Researcher: An aspartate flanked by an isoleucine and a proline stands out at this site, a negative charge in a hydrophobic stretch of loop. It belongs to a phage tail protein from Pectobacteriaceae.

The target sequence, possibly one domain of that protein, is: METINYNGTTICVLDDSDMLTDCPIGAYAVIEDSGHYVAVRVGETDAPAIHIDPVPTLEDALDIIAGRLSFFA

The starting design, an 86-residue minibinder, is: NSPEEIRRRRIMKHMKEIAAIVGAQFSEYFKAGMSYKEAEEESKIFLPKLLRMMERAGITDPELISFAERAVKIALRVYKKFVKPQ

Backbone model:
Amino acid sequence: METINYNGTTICVLDDSDMLTDCPIGAYAVIEDSGHYVAVRVGETDAPAIHIDPVPTLEDALDIIAGRLSFFA
Amino acid sequence: NSPEEIRRRRIMKHMKEIAAIVGAQFSEYFKAGMSYKEAEEESKIFLPKLLRMMERAGITDPELISFAERAVKIALRVYKKFVKPQ
Repeated sequence: METINYNGTTICVLDDSDMLTDCPIGAYAVIEDSGHYVAVRVGETDAPAIHIDPVPTLEDALDIIAGRLSFFA
Repeated sequence: NSPEEIRRRRIMKHMKEIAAIVGAQFSEYFKAGMSYKEAEEESKIFLPKLLRMMERAGITDPELISFAERAVKIALRVYKKFVKPQ
């Protein structure tokens, strides 16, 4: 599992072996599917996606998370 | 507000509603302890039900139908990362 620090917030980047249950509840995470990426908010029993369609790059997913963090800051 | 802007707002509102329904359904699968394969099979039953609900509510825009199908696929992919592969 790779981690990225954005303004003091840890973002979990999952590979094929990583599980969302390995992430802190309330953290943001990025999962990969068939060359596309989905950003999620990790919950206790779910991890709702924070955008509608998968994005083509990891950077796009990280930008979505970054935008959300800046909006709520 | 142009007619196109009004349509886009309506579509975005319904997308949020559909995503919430899909998310709630997959949260129920997780609470029930379903394996990935069980949730996948249940989602094949759920999707037609969701589409019928949308049709009864007058939500027939092809863009919203396509979104409902993709939302289920995304939810299932997320579910795979919650449960161990077994």

How do the two meet?

Modeller: All structures and binding outcomes here are computed, and none is measured. That aspartate, target D53, forms a salt bridge with binder R70. Most contacts come from the same binder helix, the third, through F67, R70, I74, R77, V78, K81 and F82. From the first helix, M12 and M15 lie against target I52, and F30 against target T45.

Researcher: What happens with K31Y in the binder's first helix, together with R77L in the third?

Modeller: The variant ranks about level with the start, which is retained. Binder K31 only grazes target T45, while R77 rests against target D33 and forms a salt bridge with it. Leucine cannot pair charges that way, but neither new side chain is placed reliably, so the contacts leave the tie unexplained.

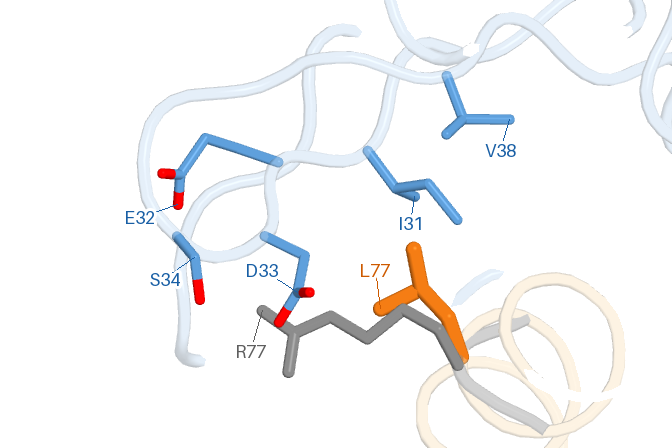
Binder R77L is shown near target I31, D33 and V38, with the old side chain gray, the new one orange and target residues blue. The close-ups each come from a single predicted structure, whose polar contacts are dashed; the text follows the consensus of the predictions, so the two can differ.

Researcher: And F67R, in the third helix?

Modeller: Predicted affinity is essentially unchanged, so F67 stays. Its ring lies against target I52, and the arginine's position is uncertain. Tolerance of such different chemistry suggests that the ring contributes little.

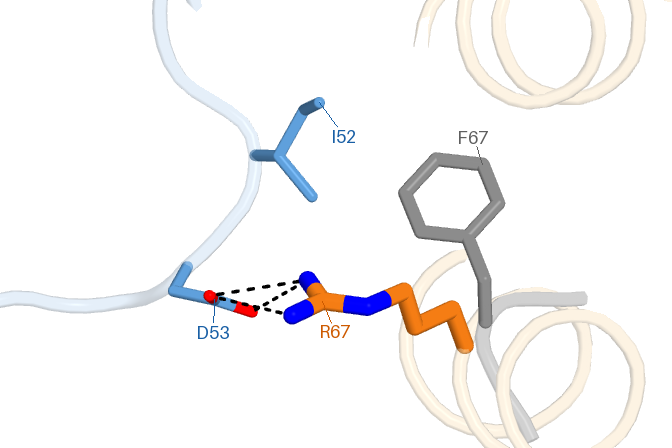
Binder F67R is shown beside target I52 and D53.

Researcher: How do V78A and K81R fare together on that helix?

Modeller: They are computed to be unfavorable and are dropped. Binder V78 touches target I31 and A47. K81 hydrogen-bonds to the backbone of target D15, D16 and D18, lies along L20 and I31, and makes a backbone-to-backbone hydrogen bond with L20. Alanine offers less hydrophobic surface, and arginine's broad tip may fit that loop poorly, but there is no dependable pose and neither substitution is isolated.

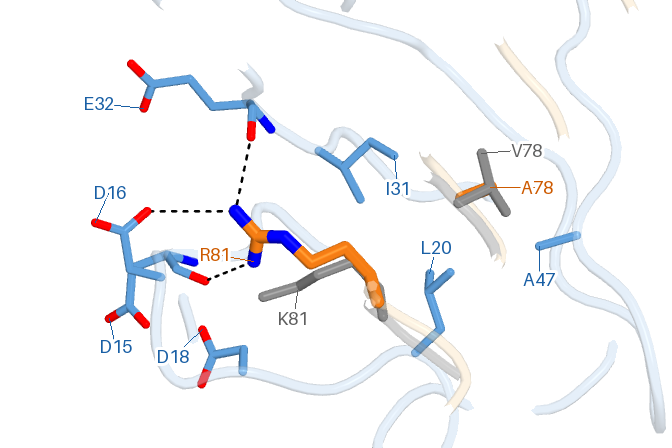
Binder V78A and K81R appear with target D15, D16, D18, L20, I31 and A47.

Researcher: What about I74M, also in the third helix?

Modeller: It ranks higher and becomes the best design so far. Where isoleucine contacts target P54, methionine reaches V38, A49 and D53 as well. Its longer, unbranched chain probably settles further into this largely hydrophobic patch. Elsewhere, binder R77 gains contact with target P54, and binder P85 with target M19.

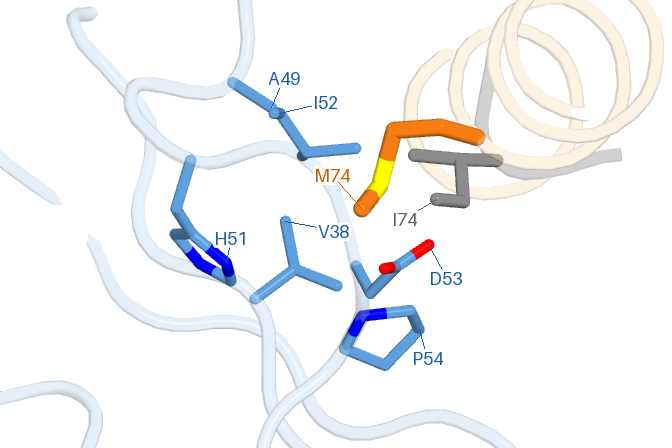
Binder I74M is drawn among target V38, A49, H51, I52, D53 and P54.

Researcher: With M74 in place, what do V78M and the loop substitution K84Y do?

Modeller: They are expected to reduce affinity greatly, and neither is kept. Binder V78 sits against target A47, while K84 just brushes target M19. The new side chains cannot be located with confidence. Methionine might crowd the space that valine occupies, though the tyrosine could also be responsible.

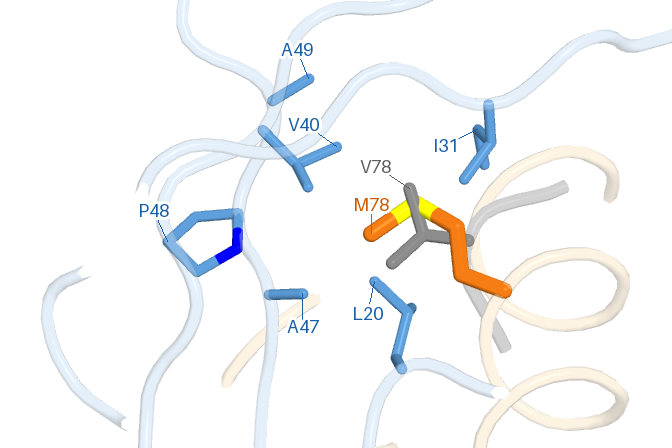
Binder V78M is shown with target L20, I31, V40, A47 and A49.

Researcher: How does K31S compare, back in the first helix?

Modeller: It ranks about the same, and K31 remains. Lysine's glancing touch on target T45 gives way to a serine with no persistent target contact. The long, charged side chain seems to add little in this design.

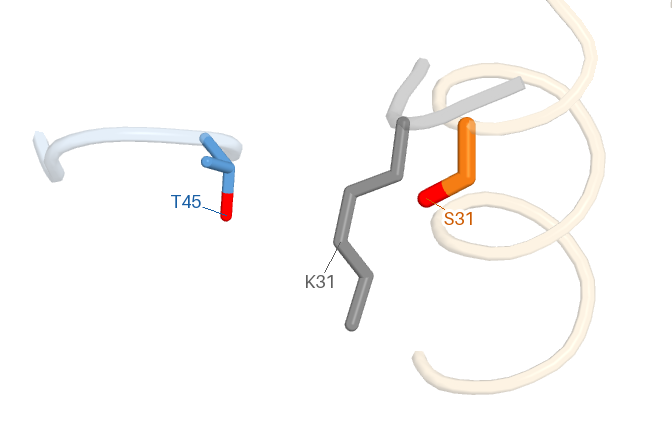
Binder K31S appears near target T45.

Researcher: What comes of F82M, late in the third helix?

Modeller: This variant ranks far higher and is now the best design so far. Phenylalanine contacts target L20, T21, T45, D46 and A47, whereas methionine keeps only L20 and D46. Binder F30 gains contact with target T21, and binder P85 loses target M19. A flexible chain may fit between these target loops more comfortably than a rigid ring, leaving room for F30. Touching more residues need not mean fitting better.

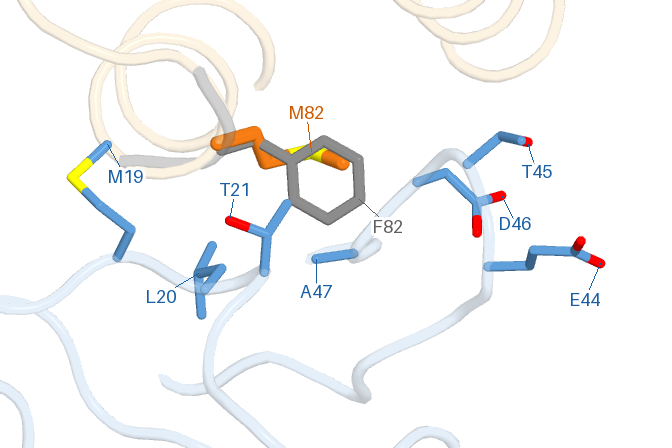
Binder F82M is drawn with target L20, T21, T45, D46 and A47.

Researcher: And F30K, in the first helix?

Modeller: It is computed to be strongly unfavorable, so F30 stays. The ring rests on target T21 and T45, while lysine scarcely reaches T45. Binder S27 also loses its hydrogen bond to that threonine, and binder K31 its packing there. The ring plausibly covers the nonpolar parts of both threonines and steadies its neighbors in a way a mobile, charged chain cannot.

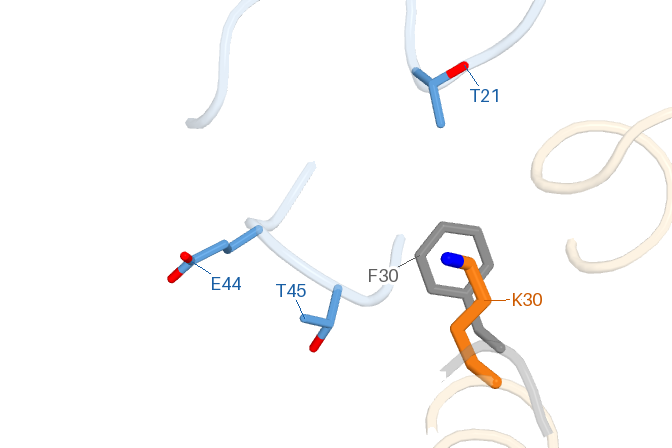
Binder F30K is shown beside target T21, E44 and T45.

Researcher: What does R70Q do in the third helix?

Modeller: It ranks lower and is set aside. Arginine's salt bridge to target D53 disappears, and glutamine finds no lasting contact in its place. Being shorter and neutral, it probably lacks both the reach and the charge that suit the aspartate.

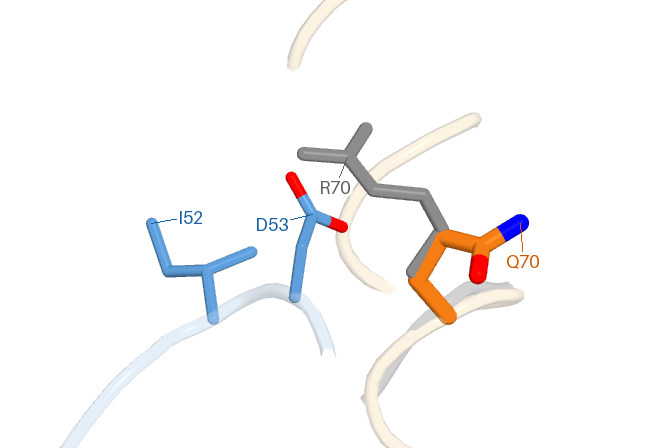
Binder R70Q appears with target I52 and D53.

Researcher: How about F67N, a helical turn earlier?

Modeller: The substitution is computed to be roughly neutral and is not adopted. Asparagine only skims target I52, where phenylalanine makes real contact, but binder M15 now meets I52, which may compensate. As with arginine here, the aromatic ring looks dispensable.

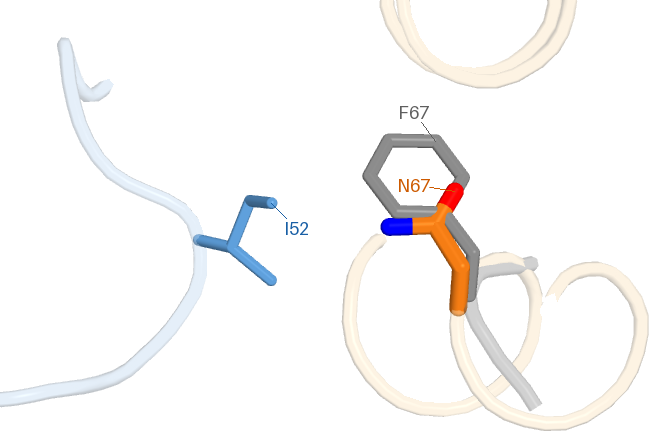
Binder F67N is drawn next to target I52.

Researcher: Where does V78I rank?

Modeller: About level with the best design so far, which keeps its valine. Isoleucine preserves the contact with target A47 and adds V40 and A49. This third-helix position apparently accepts a slightly larger branched side chain, although the added contacts bring no clear predicted gain.

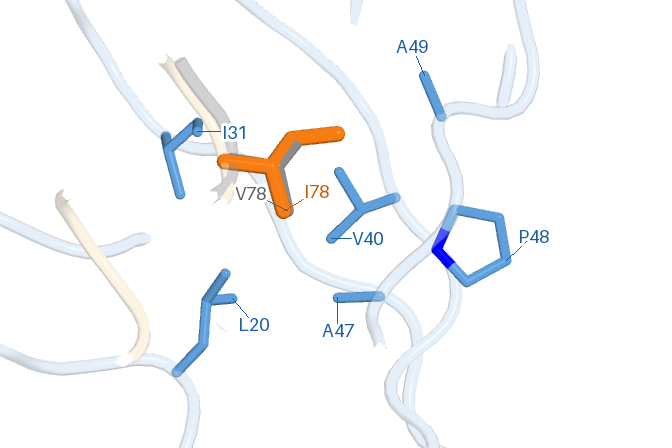
Binder V78I is shown among target L20, I31, V40, A47 and A49.

Researcher: What is the prediction for R70N?

Modeller: It is expected to reduce affinity, so R70 is retained. Asparagine makes only marginal contact with target D53 and cannot form the salt bridge. Both neutral amides fall short at this position, which suggests that polarity alone does not replace a long, positively charged side chain.

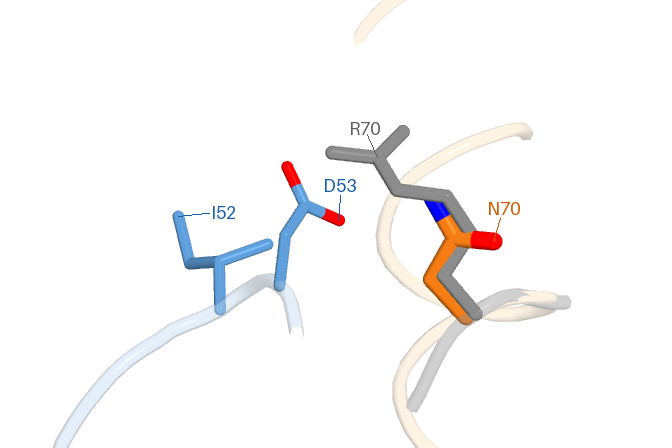
Binder R70N appears beside target I52 and D53.

Researcher: And M82A?

Modeller: That variant ranks lower, and methionine stays. Alanine still touches target L20 but loses D46. Binder S27 gains a hydrogen bond to the backbone of target T45, and binder V78 gains contact with target V40, evidently without making up the difference. Removing bulk therefore seems only part of methionine's advantage over phenylalanine: the side chain probably also needs enough length to fill the space.

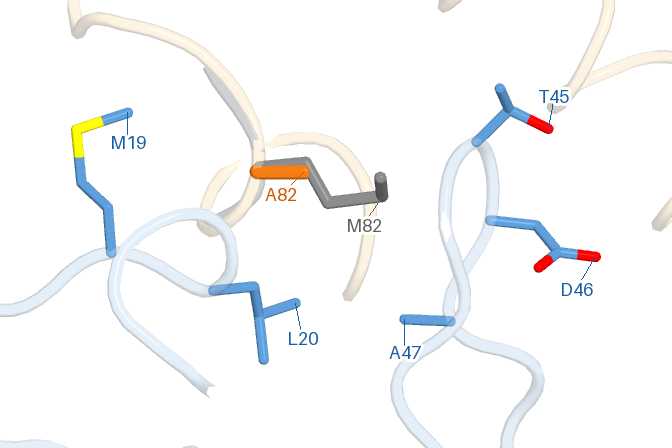
Binder M82A is drawn with target L20, T45, D46 and A47.

Researcher: What if R70G and K81Y come together in the third helix?

Modeller: The pair ranks far lower and is discarded. Glycine gives up the salt bridge to target D53. Tyrosine keeps the backbone-to-backbone bond with target L20 and the packing against L20 and I31, but trades lysine's hydrogen bonds to the D15, D16 and D18 backbone for one to the backbone of E32. Binder M74 also loses target D53, and binder R77 loses target P54. Glycine may loosen the helix, and tyrosine lacks the ammonium group that suits backbone carbonyls, but their shares of the loss cannot be separated.

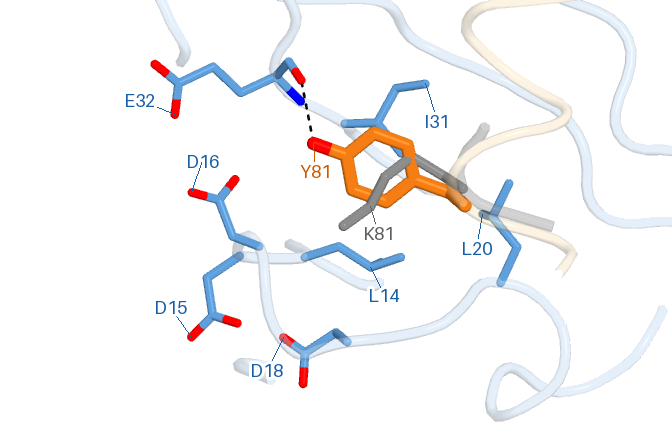
Binder K81Y is shown with target D15, D16, D18, L20, I31 and E32.

Researcher: How do F30T in the first helix and K84L in the terminal loop fare?

Modeller: Together they are expected to reduce affinity sharply, and both are left out. Threonine holds neither of the ring's contacts with target T21 and T45, and binder K31 loses its packing against T45. Leucine, like the lysine it replaces, merely brushes target M19. The contacts and the F30K result point toward loss of the ring, though K84L is not cleared.

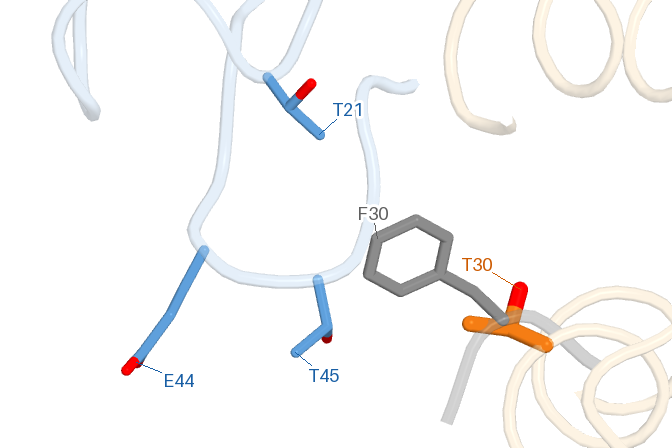
Binder F30T appears near target T21, E44 and T45.

Researcher: What about M15E with S27Q, both in the first helix?

Modeller: They are computed to be favorable, and both enter the best design so far. Binder position 15 has no stable target contact just before or after the change. At position 27, glutamine hydrogen-bonds to target T45 as serine does, and also lies against T45 and D46. Binder R70 gains contact with target I52. Glutamine's greater reach is a plausible explanation, but no variant separates it from M15E.

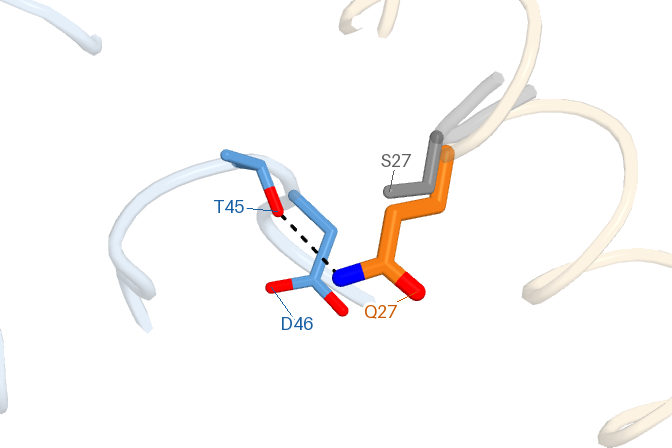
Binder S27Q is drawn beside target T45 and D46.

Researcher: What does K80S do in the third helix?

Modeller: It ranks lower, so K80 is kept. Either side chain only grazes target M19, so the direct contacts do not explain the result. Elsewhere, binder F30 loses target T21, binder R70 loses target I52, and binder R77 exchanges contact with target P54 for a hydrogen bond to the backbone of target E32. Serine may support the helix less well, or the lost positive charge may matter near this acidic target.

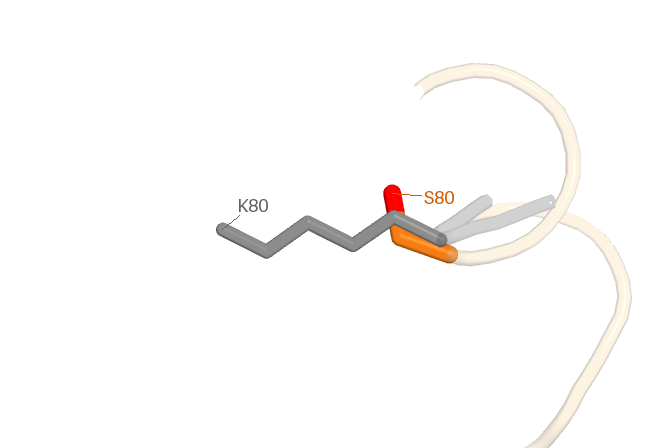
Binder K80S is shown with no target residue close enough to be drawn.

Researcher: Which design is best overall?

Modeller: The one carrying M15E, S27Q, I74M and F82M. It ranks far higher than the start, and its interface is predicted with confidence.

Its sequence is: NSPEEIRRRRIMKHEKEIAAIVGAQFQEYFKAGMSYKEAEEESKIFLPKLLRMMERAGITDPELISFAERAVKMALRVYKKMVKPQ

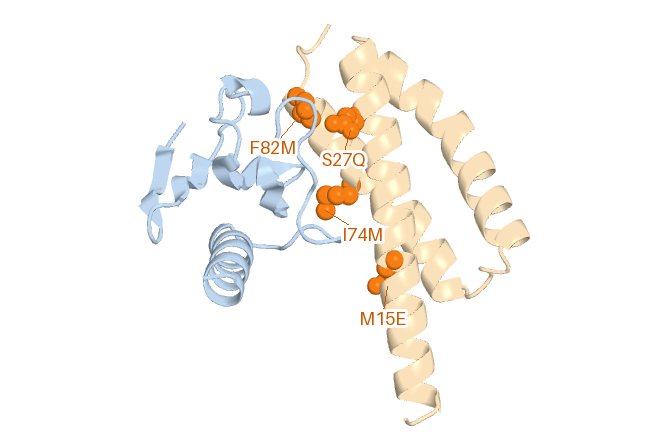
The whole final complex is shown with the target pale blue, the binder pale orange and the side chains changed by M15E, S27Q, I74M and F82M as orange spheres.

Researcher: What does this target want from a binder?

Modeller: The predictions favor a third helix that combines flexible hydrophobic side chains with well-placed positive charges. Methionine suits binder position 74, against target V38, A49 and the loop from H51 to P54, and position 82, against target L20 and D46. Valine or isoleucine serves at 78, over target A47. Arginine is favored at 70 for target D53. Lysine at 81 looks suited to the backbone of target D15, D16 and D18, although it is only ever replaced alongside another substitution.

On the binder's first helix, the predictions favor phenylalanine at 30 against target T21 and T45, and glutamine at 27, as part of a pair with E15. Binder positions 31 and 67 appear tolerant, and the salt bridge from R77 to target D33 may be dispensable, on the evidence of one paired variant.

The binder choices to avoid, as modelled, are neutral amides at 70, lysine at 30, serine at 80, and either phenylalanine's bulk or alanine's shortness at 82. Threonine at 30, alanine or methionine at 78, glycine at 70, and arginine or tyrosine at 81 also deserve caution, though they rank lower only in combinations.